Researcher: The target is a chalcone isomerase family protein from Aquimarina: MKQLLFYLTLFFTTVIVTTGYSQIPVGRTVMEYEVEYGDTTLKMNGAGTRSLLFIELYSGGLYLQEKSNDPIAIAYDDETMAIRIKITSKLIKRETMLSAIEEGFVKATDGKIGPLKDRIAKIRDYYAKPIKKGDLLELVYIKGKGIVCYMNSKELGVIEGQDFKFALFKVWLGENPASESLKKGMLGDY

The starting minibinder is: MSAEDLLTDAQIEELRRVLAEEGPDLTPEERAAAFVVYGLAGDPDEEITARDVAEEVIEHVRR

Backbone model:
């Protein structure tokens, strides 16, 4: 009896409490308004979509601690922030998405990828599994740590360096962004 | 440069076949747009298929 009660007590001590988060419609999907990484709470600064013609490829959100509409200041800032990408199309596969990010680095650096080349290659290594419609990619700058890569809330790896963070965020927020309309959406400029 | 110039004959034939089979109600404009989407979506080595394109176009029309 005591040993059975002990085992029943052990089974009852594992309670995971989750809190509901507000969700915002973004194109064909919803995205969380508020997210937490470690002890830091981030809020959606803005969001938008990237399309190929009339086909939405993905929804993207920029998550900050404080509202900002200054894309270069955001990319330069040494504060915890995130870009979250929700895949909404069968036209996005692993190679399609990773090639687009790698091309984005070329545009973000005006072709000067040499100092970043090995770290850019780590993105491809971390996102090793198939990418498909419904997947969530998270590119999270953690102050004091670096860019932490996630897929569907699973941590895949870390890439250090503020120079890498600056270039990565410029893929979406730079002078030659992945999509001008997505950049405007991420900055809260509708 | 036409987006269809980026497609092989096999890709064109397969997309035409899938559109006829699964999207018989598509307008000529929607059908033409599918070829443009396919041509712009990727290179010959990517995993994107004519069926992926057709399904996305049909889903968009039915939304």
């Amino acid at each position: 009896m005591k040993q059975l009660l002990f085992y029943l007590t052990l089974f009852f001590t594992t309670v995971i409490v989750t809190t509901g988060y507000s969700q915002i419609p973004v194109g064909r999907t919803v995205m969380e308004y508020e997210v937490e990484y470690g002890d830091t709470t981030l809020k959606m600064n803005g969001a938008g979509t990237r399309s190929l013609l009339f086909i939405e490829l993905y929804s993207g959100g920029l998550y900050l601690q404080e509202k900002s509409n200054d894309p270069i200041a955001i990319a330069y800032d040494d504060e915890t922030m995130a870009i979250r990408i929700k895949i909404t199309s069968k036209l996005i596969k692993r190679e399609t998405m990773l090639s687009a990010i790698e091309e984005g680095f070329v545009k973000a650096t005006d072709g000067k990828i040499g100092p970043l080349k090995d770290r850019i290659a780590k993105i491809r290594d971390y996102y090793a599994k198939p990418i498909k419609k419904g997947d969530l990619l998270e590119l999270v700058y953690i102050k004091g740590k670096g860019i932490v890569c996630y897929m569907n809330s699973k941590e895949l790896g870390v890439i250090e360096g503020q120079d890498f963070k600056f270039a990565l965020f410029k893929v979406w927020l730079g002078e030659n962004p992945a999509s001008e309309s997505l950049k405007k959406g991420m900055l809260g400029d509708y | 440069m036409s987006a269809e110039d980026l497609l092989t004959d096999a890709q064109i034939e397969e997309l035409r076949r899938v559109l006829a089979e699964e999207g018989p109600d598509l307008t000529p404009e929607e059908r033409a747009a599918a070829f443009v989407v396919y041509g712009l979506a990727g290179d010959p080595d990517e995993e994107i298929t004519a069926r992926d394109v057709a399904e996305e176009v049909i889903e968009h029309v039915r939304r």

Modeller: All structures and changes in binding here are predictions, not measurements.

Researcher: How does the binder fare with D52H and R63Y?

Modeller: The pair is predicted to be strongly deleterious. Binder D52 forms a salt bridge with target K93, which a mostly uncharged histidine would lose. That may outweigh removing the repulsion between binder R63 and target R28, but the mutant's placement is uncertain.

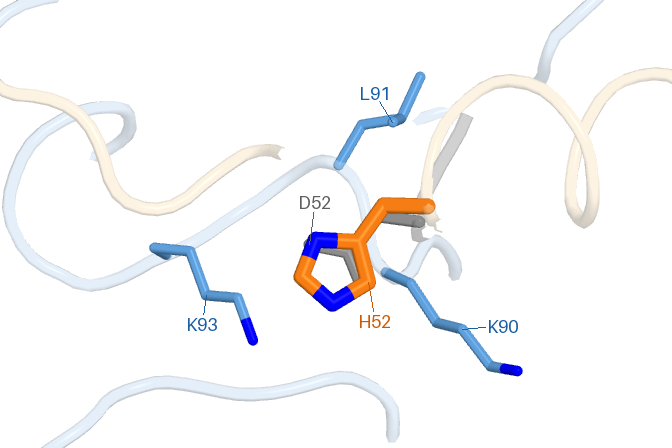
D52H near target K90, L91 and K93, with the old side chain gray, the new orange and target residues blue. The close-ups each come from a single predicted structure, whose polar contacts are dashed; the text counts only contacts that most of the models share.

Researcher: What about L40M and I48S?

Modeller: This mutant comes out behind in the prediction, with no reliable pose. Binder L40 lies against target L52 and L53, and binder I48 against target L91 and K93. Small, polar serine may leave that greasy surface uncovered, though methionine could also contribute.

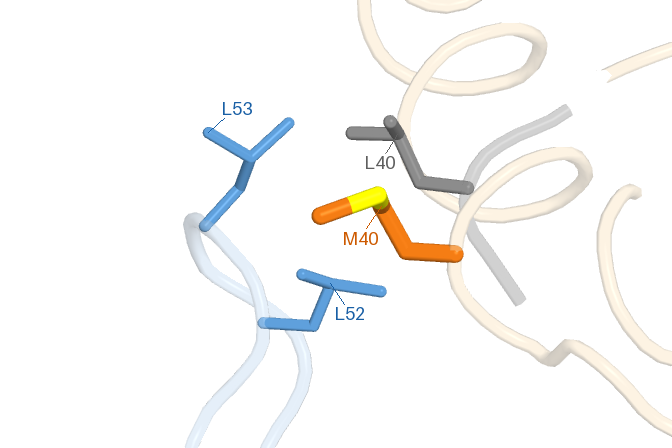
L40M beside target L52 and L53.

Researcher: And E55A, E56K, E59Q and H60Q?

Modeller: They are predicted to be strongly deleterious, leaving the docking unresolved. The parent's E55, E56 and E59 pair with target K90, R28 and K133 respectively, while its H60 touches target F54. Removing those acids and adding lysine probably spoils the match to this positive patch.

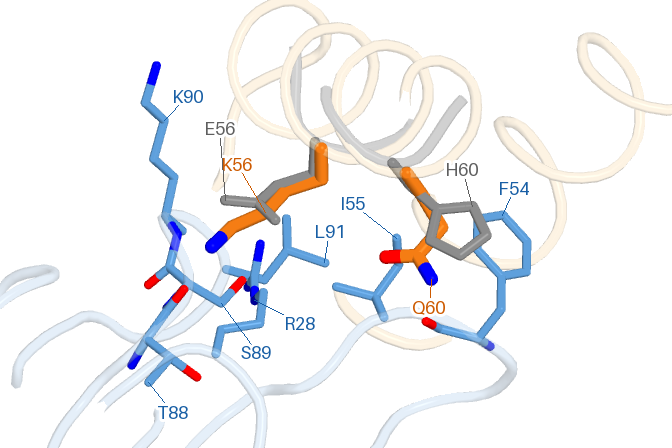
E56K and H60Q overlaid on the parent's pose, near target R28, F54 and K90.

Researcher: What do A41S, E46D, E55R and E56A do?

Modeller: The prediction puts them far behind, without a trustworthy pose. Binder A41 and E46 make little or no contact, so I suspect the other edits. Arginine would face target K90 with like charge, and alanine cannot reproduce binder E56's salt bridge or its hydrogen bonds to target S89 and the K90 backbone.

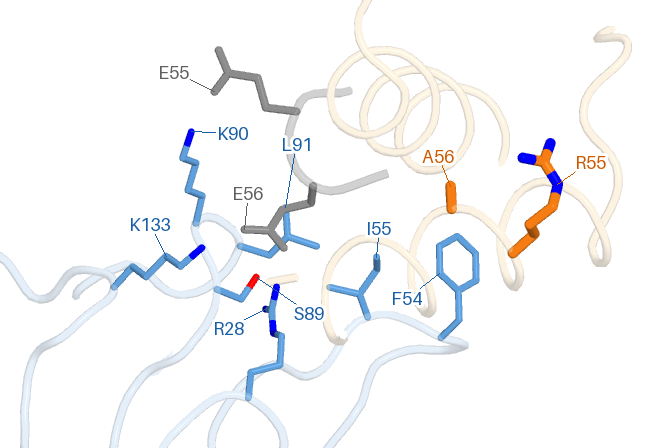
E56A and E55R superimposed on the parent's pose, near target R28, S89 and K90.

Researcher: Take A41L, R51E, D52E and E55D.

Modeller: Together they are predicted to be neutral. Binder E52 and D55 keep the bridges to target K93 and K90, suggesting that charge matters more than length there. Leucine meets target L52 and L91, where alanine hardly reached the surface, but binder E56 loses its bridge to target R28. Gains and losses may cancel, and the parent stays.

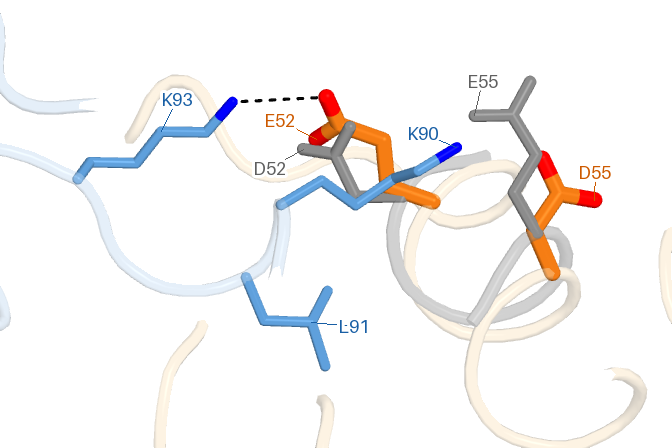
D52E and E55D with target K90, L91 and K93.

Researcher: How about E47D, I48V, V53P and E56V?

Modeller: A strongly deleterious result is predicted, with no dependable binding mode. Valine cannot supply binder E56's polar contacts, and proline may distort the binder's third helix. The shorter residues at 47 and 48 might also loosen contact with target K93.

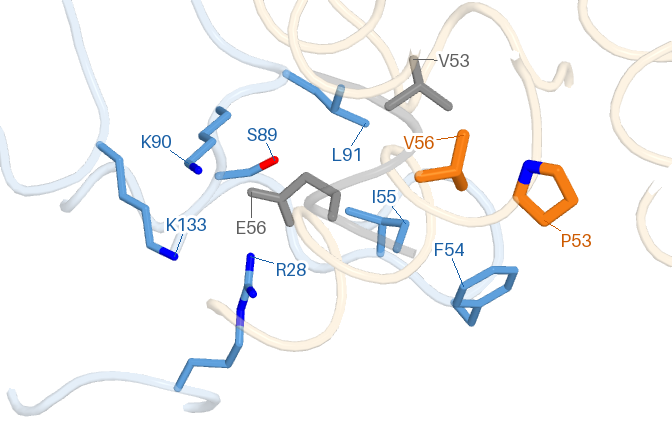
E56V and V53P laid onto the parent's pose, near target R28, K90 and L91.

Researcher: And E47A, I48V, E56A and V57L?

Modeller: These come out far behind in the prediction, again with uncertain docking. Binder V57 rests on target F54, where leucine might fit differently, but the recurring suspect is the loss of binder E56.

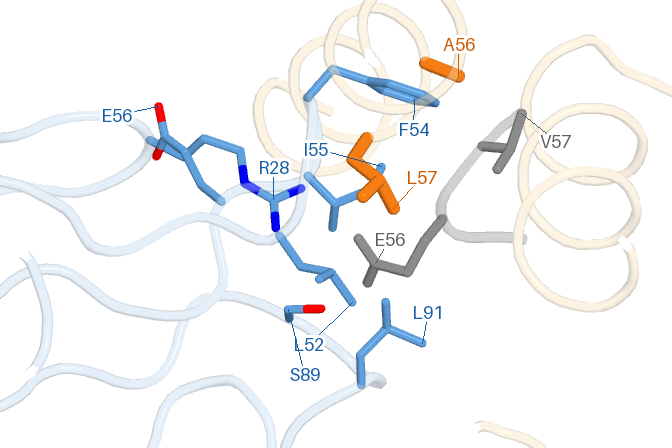
E56A and V57L overlaid on the parent's pose, near target R28, F54 and S89.

Researcher: What happens with A41F and H60N?

Modeller: The pair is predicted to be beneficial and becomes the parent. Where alanine only grazed the target, phenylalanine nestles against its L52, L57, L91 and T96, plausibly burying more nonpolar surface. Asparagine keeps histidine's contact with target F54, adds I55 and hydrogen-bonds to the backbone of the target's E56. Either edit could drive the gain.

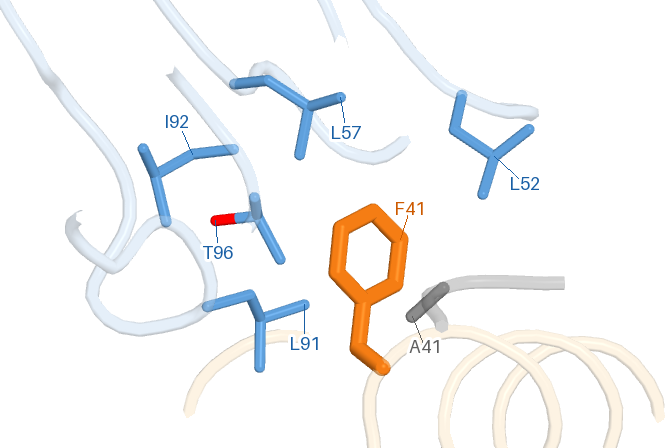
A41F among target L52, L57, L91, I92 and T96.

Researcher: What of V18L, E30Q, P44V and I48V?

Modeller: This mutant comes out ahead in the prediction, so its edits carry forward. Binder V44 reaches target E95 and T96, which proline did not steadily touch, and neighbouring binder D45 gains target K93. That extension may explain the improvement. Binder Q30 keeps target F54, V48 keeps target L91 and K93, and position 18 remains outside the interface.

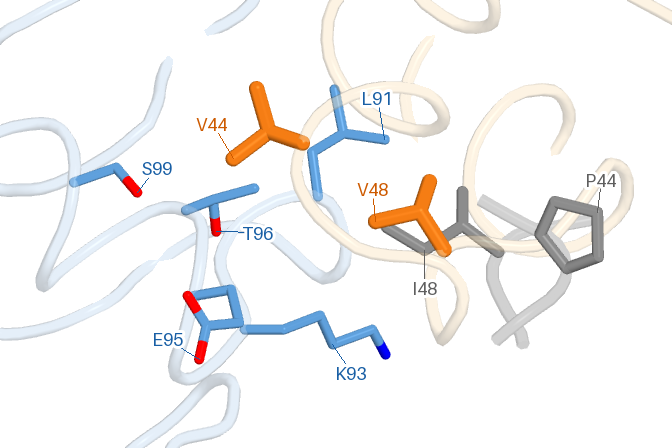
I48V and P44V near target L91, K93, E95 and T96.

Researcher: Consider V37A, Y38F, F41A and D52E.

Modeller: They are predicted to be deleterious. The alanines only brush the target, giving up most of binder V37's packing against target I55 and L91 and of F41's among the leucines. Binder E52 keeps its bridge and F38 makes no steady contact, so lost hydrophobic bulk is the likely cause.

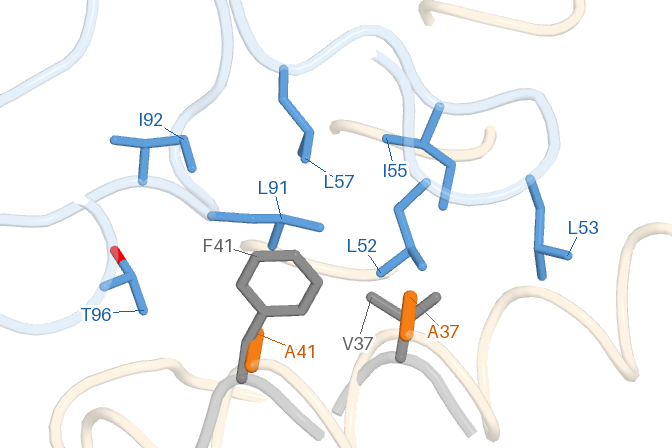
F41A and V37A facing target L52, I55, L57 and L91.

Researcher: What about E55R with V57A?

Modeller: The prediction leaves this mutant far behind. Arginine loses the bridge to target K90 and finds no steady partner, consistent with charge repulsion. Alanine still touches target F54, though its smaller size may contribute.

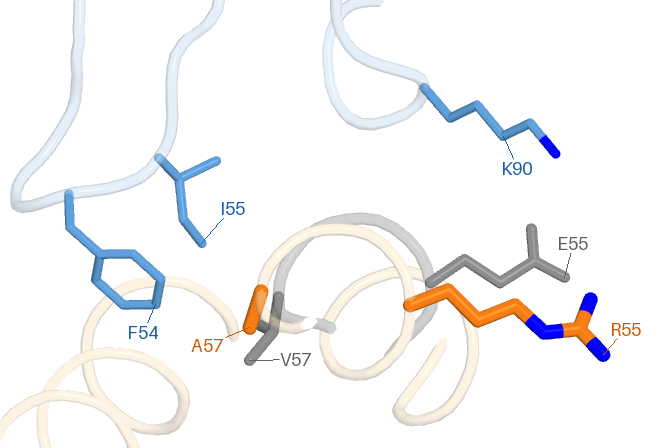
V57A and E55R near target F54, I55 and K90.

Researcher: And F41Y with E56R?

Modeller: That combination is predicted to be strongly deleterious, and its pose is unsettled. In this parent, binder E56 bridges target R28 and K133, both of which should repel arginine. Tyrosine also brings a hydroxyl toward the target's leucines.

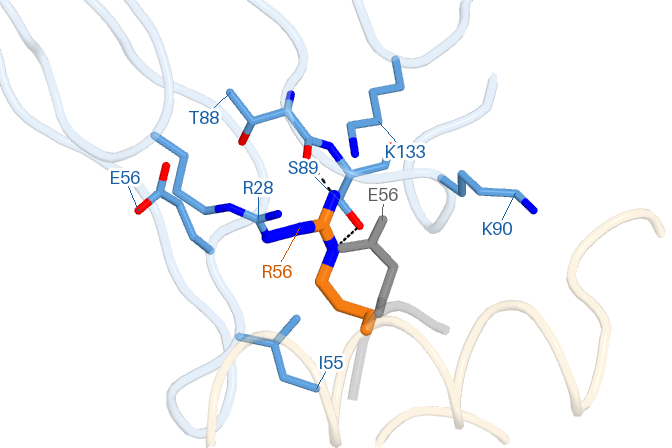
E56R near target R28, K90 and K133.

Researcher: How do V37I, E47P, E56K and E59V fare?

Modeller: They fall far behind in the prediction, with no convincing placement. Binder E56 and E59 both pair with target R28 and K133, so lysine and valine probably dismantle that network. The effects of isoleucine and proline cannot be separated out.

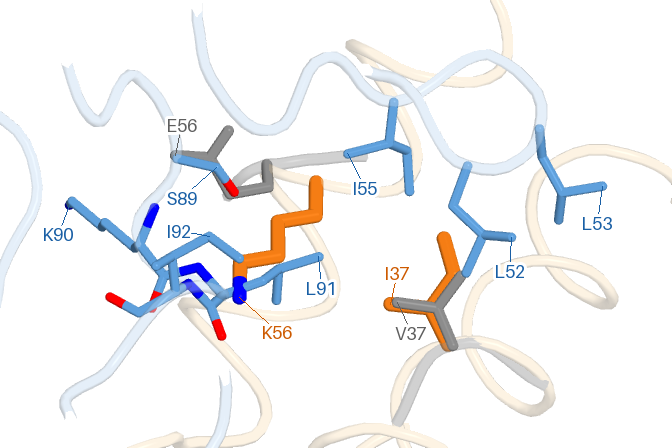
E56K and V37I superimposed on the parent's pose, near target I55, K90 and L91.

Researcher: What do F41W and V48L do?

Modeller: They are predicted to be strongly deleterious. Tryptophan keeps phenylalanine's partners and adds target I92, while leucine keeps target L91 but loses K93. Crowding is possible, but the contacts do not explain so large a drop.

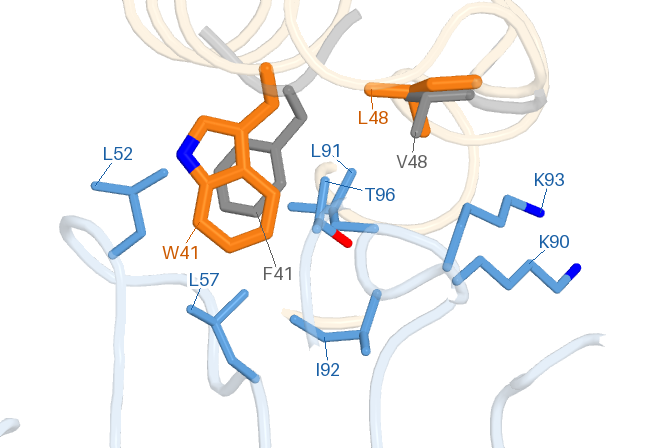
F41W and V48L near target L52, L91, I92 and K93.

Researcher: And F41R, D45A, E55Q and N60V?

Modeller: This mutant comes out far behind in the prediction. Arginine abandons phenylalanine's hydrophobic contacts, and glutamine reduces the bridge with target K90 to a hydrogen bond. Alanine and valine lose the hydrogen bonds to the target backbone at E95 and E56 respectively. Any of these losses could matter.

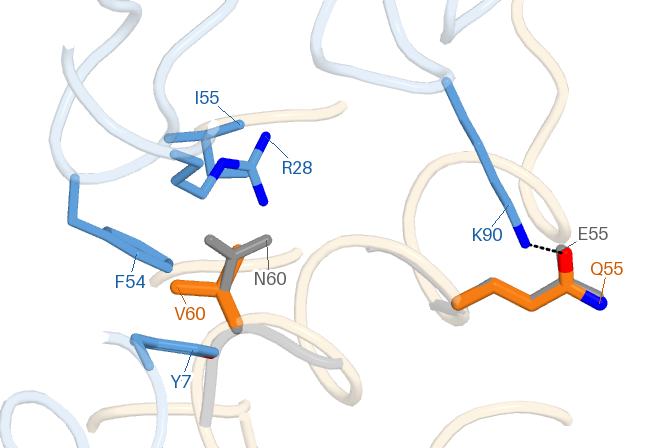
N60V and E55Q near target F54, I55 and K90, with the parent laid onto the mutant's pose.

Researcher: Which design is best overall?

Modeller: The one carrying V18L, E30Q, A41F, P44V, I48V and H60N, predicted to be far ahead of the start with a confident interface: MSAEDLLTDAQIEELRRLLAEEGPDLTPEQRAAAFVVYGLFGDVDEEVTARDVAEEVIENVRR

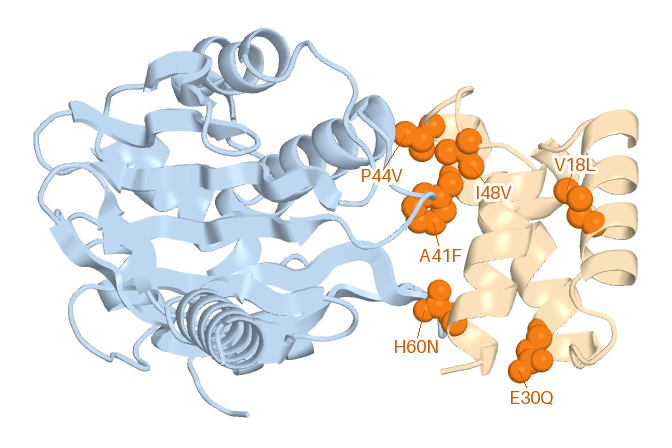
The final complex, target pale blue and binder pale orange, with side chains that differ from the start as orange spheres.

Researcher: What does this target want from a binder?

Modeller: The predictions favor hydrophobic packing beside a row of acids, although the edits were always combined. On the binder, that means phenylalanine at 41 among target L52, L57 and L91, with valines at 37, 44, 48 and 57. Acids at 52, 55, 56 and 59 complement target K93, K90, R28 and K133, and every mutant replacing binder E56 falls far behind. Binder D45 and N60 supply hydrogen bonds to the target backbone. The predictions argue against neutralizing or reversing those acids, shrinking 37 and 41 to alanine, putting charge at 41, or enlarging F41 and V48 together.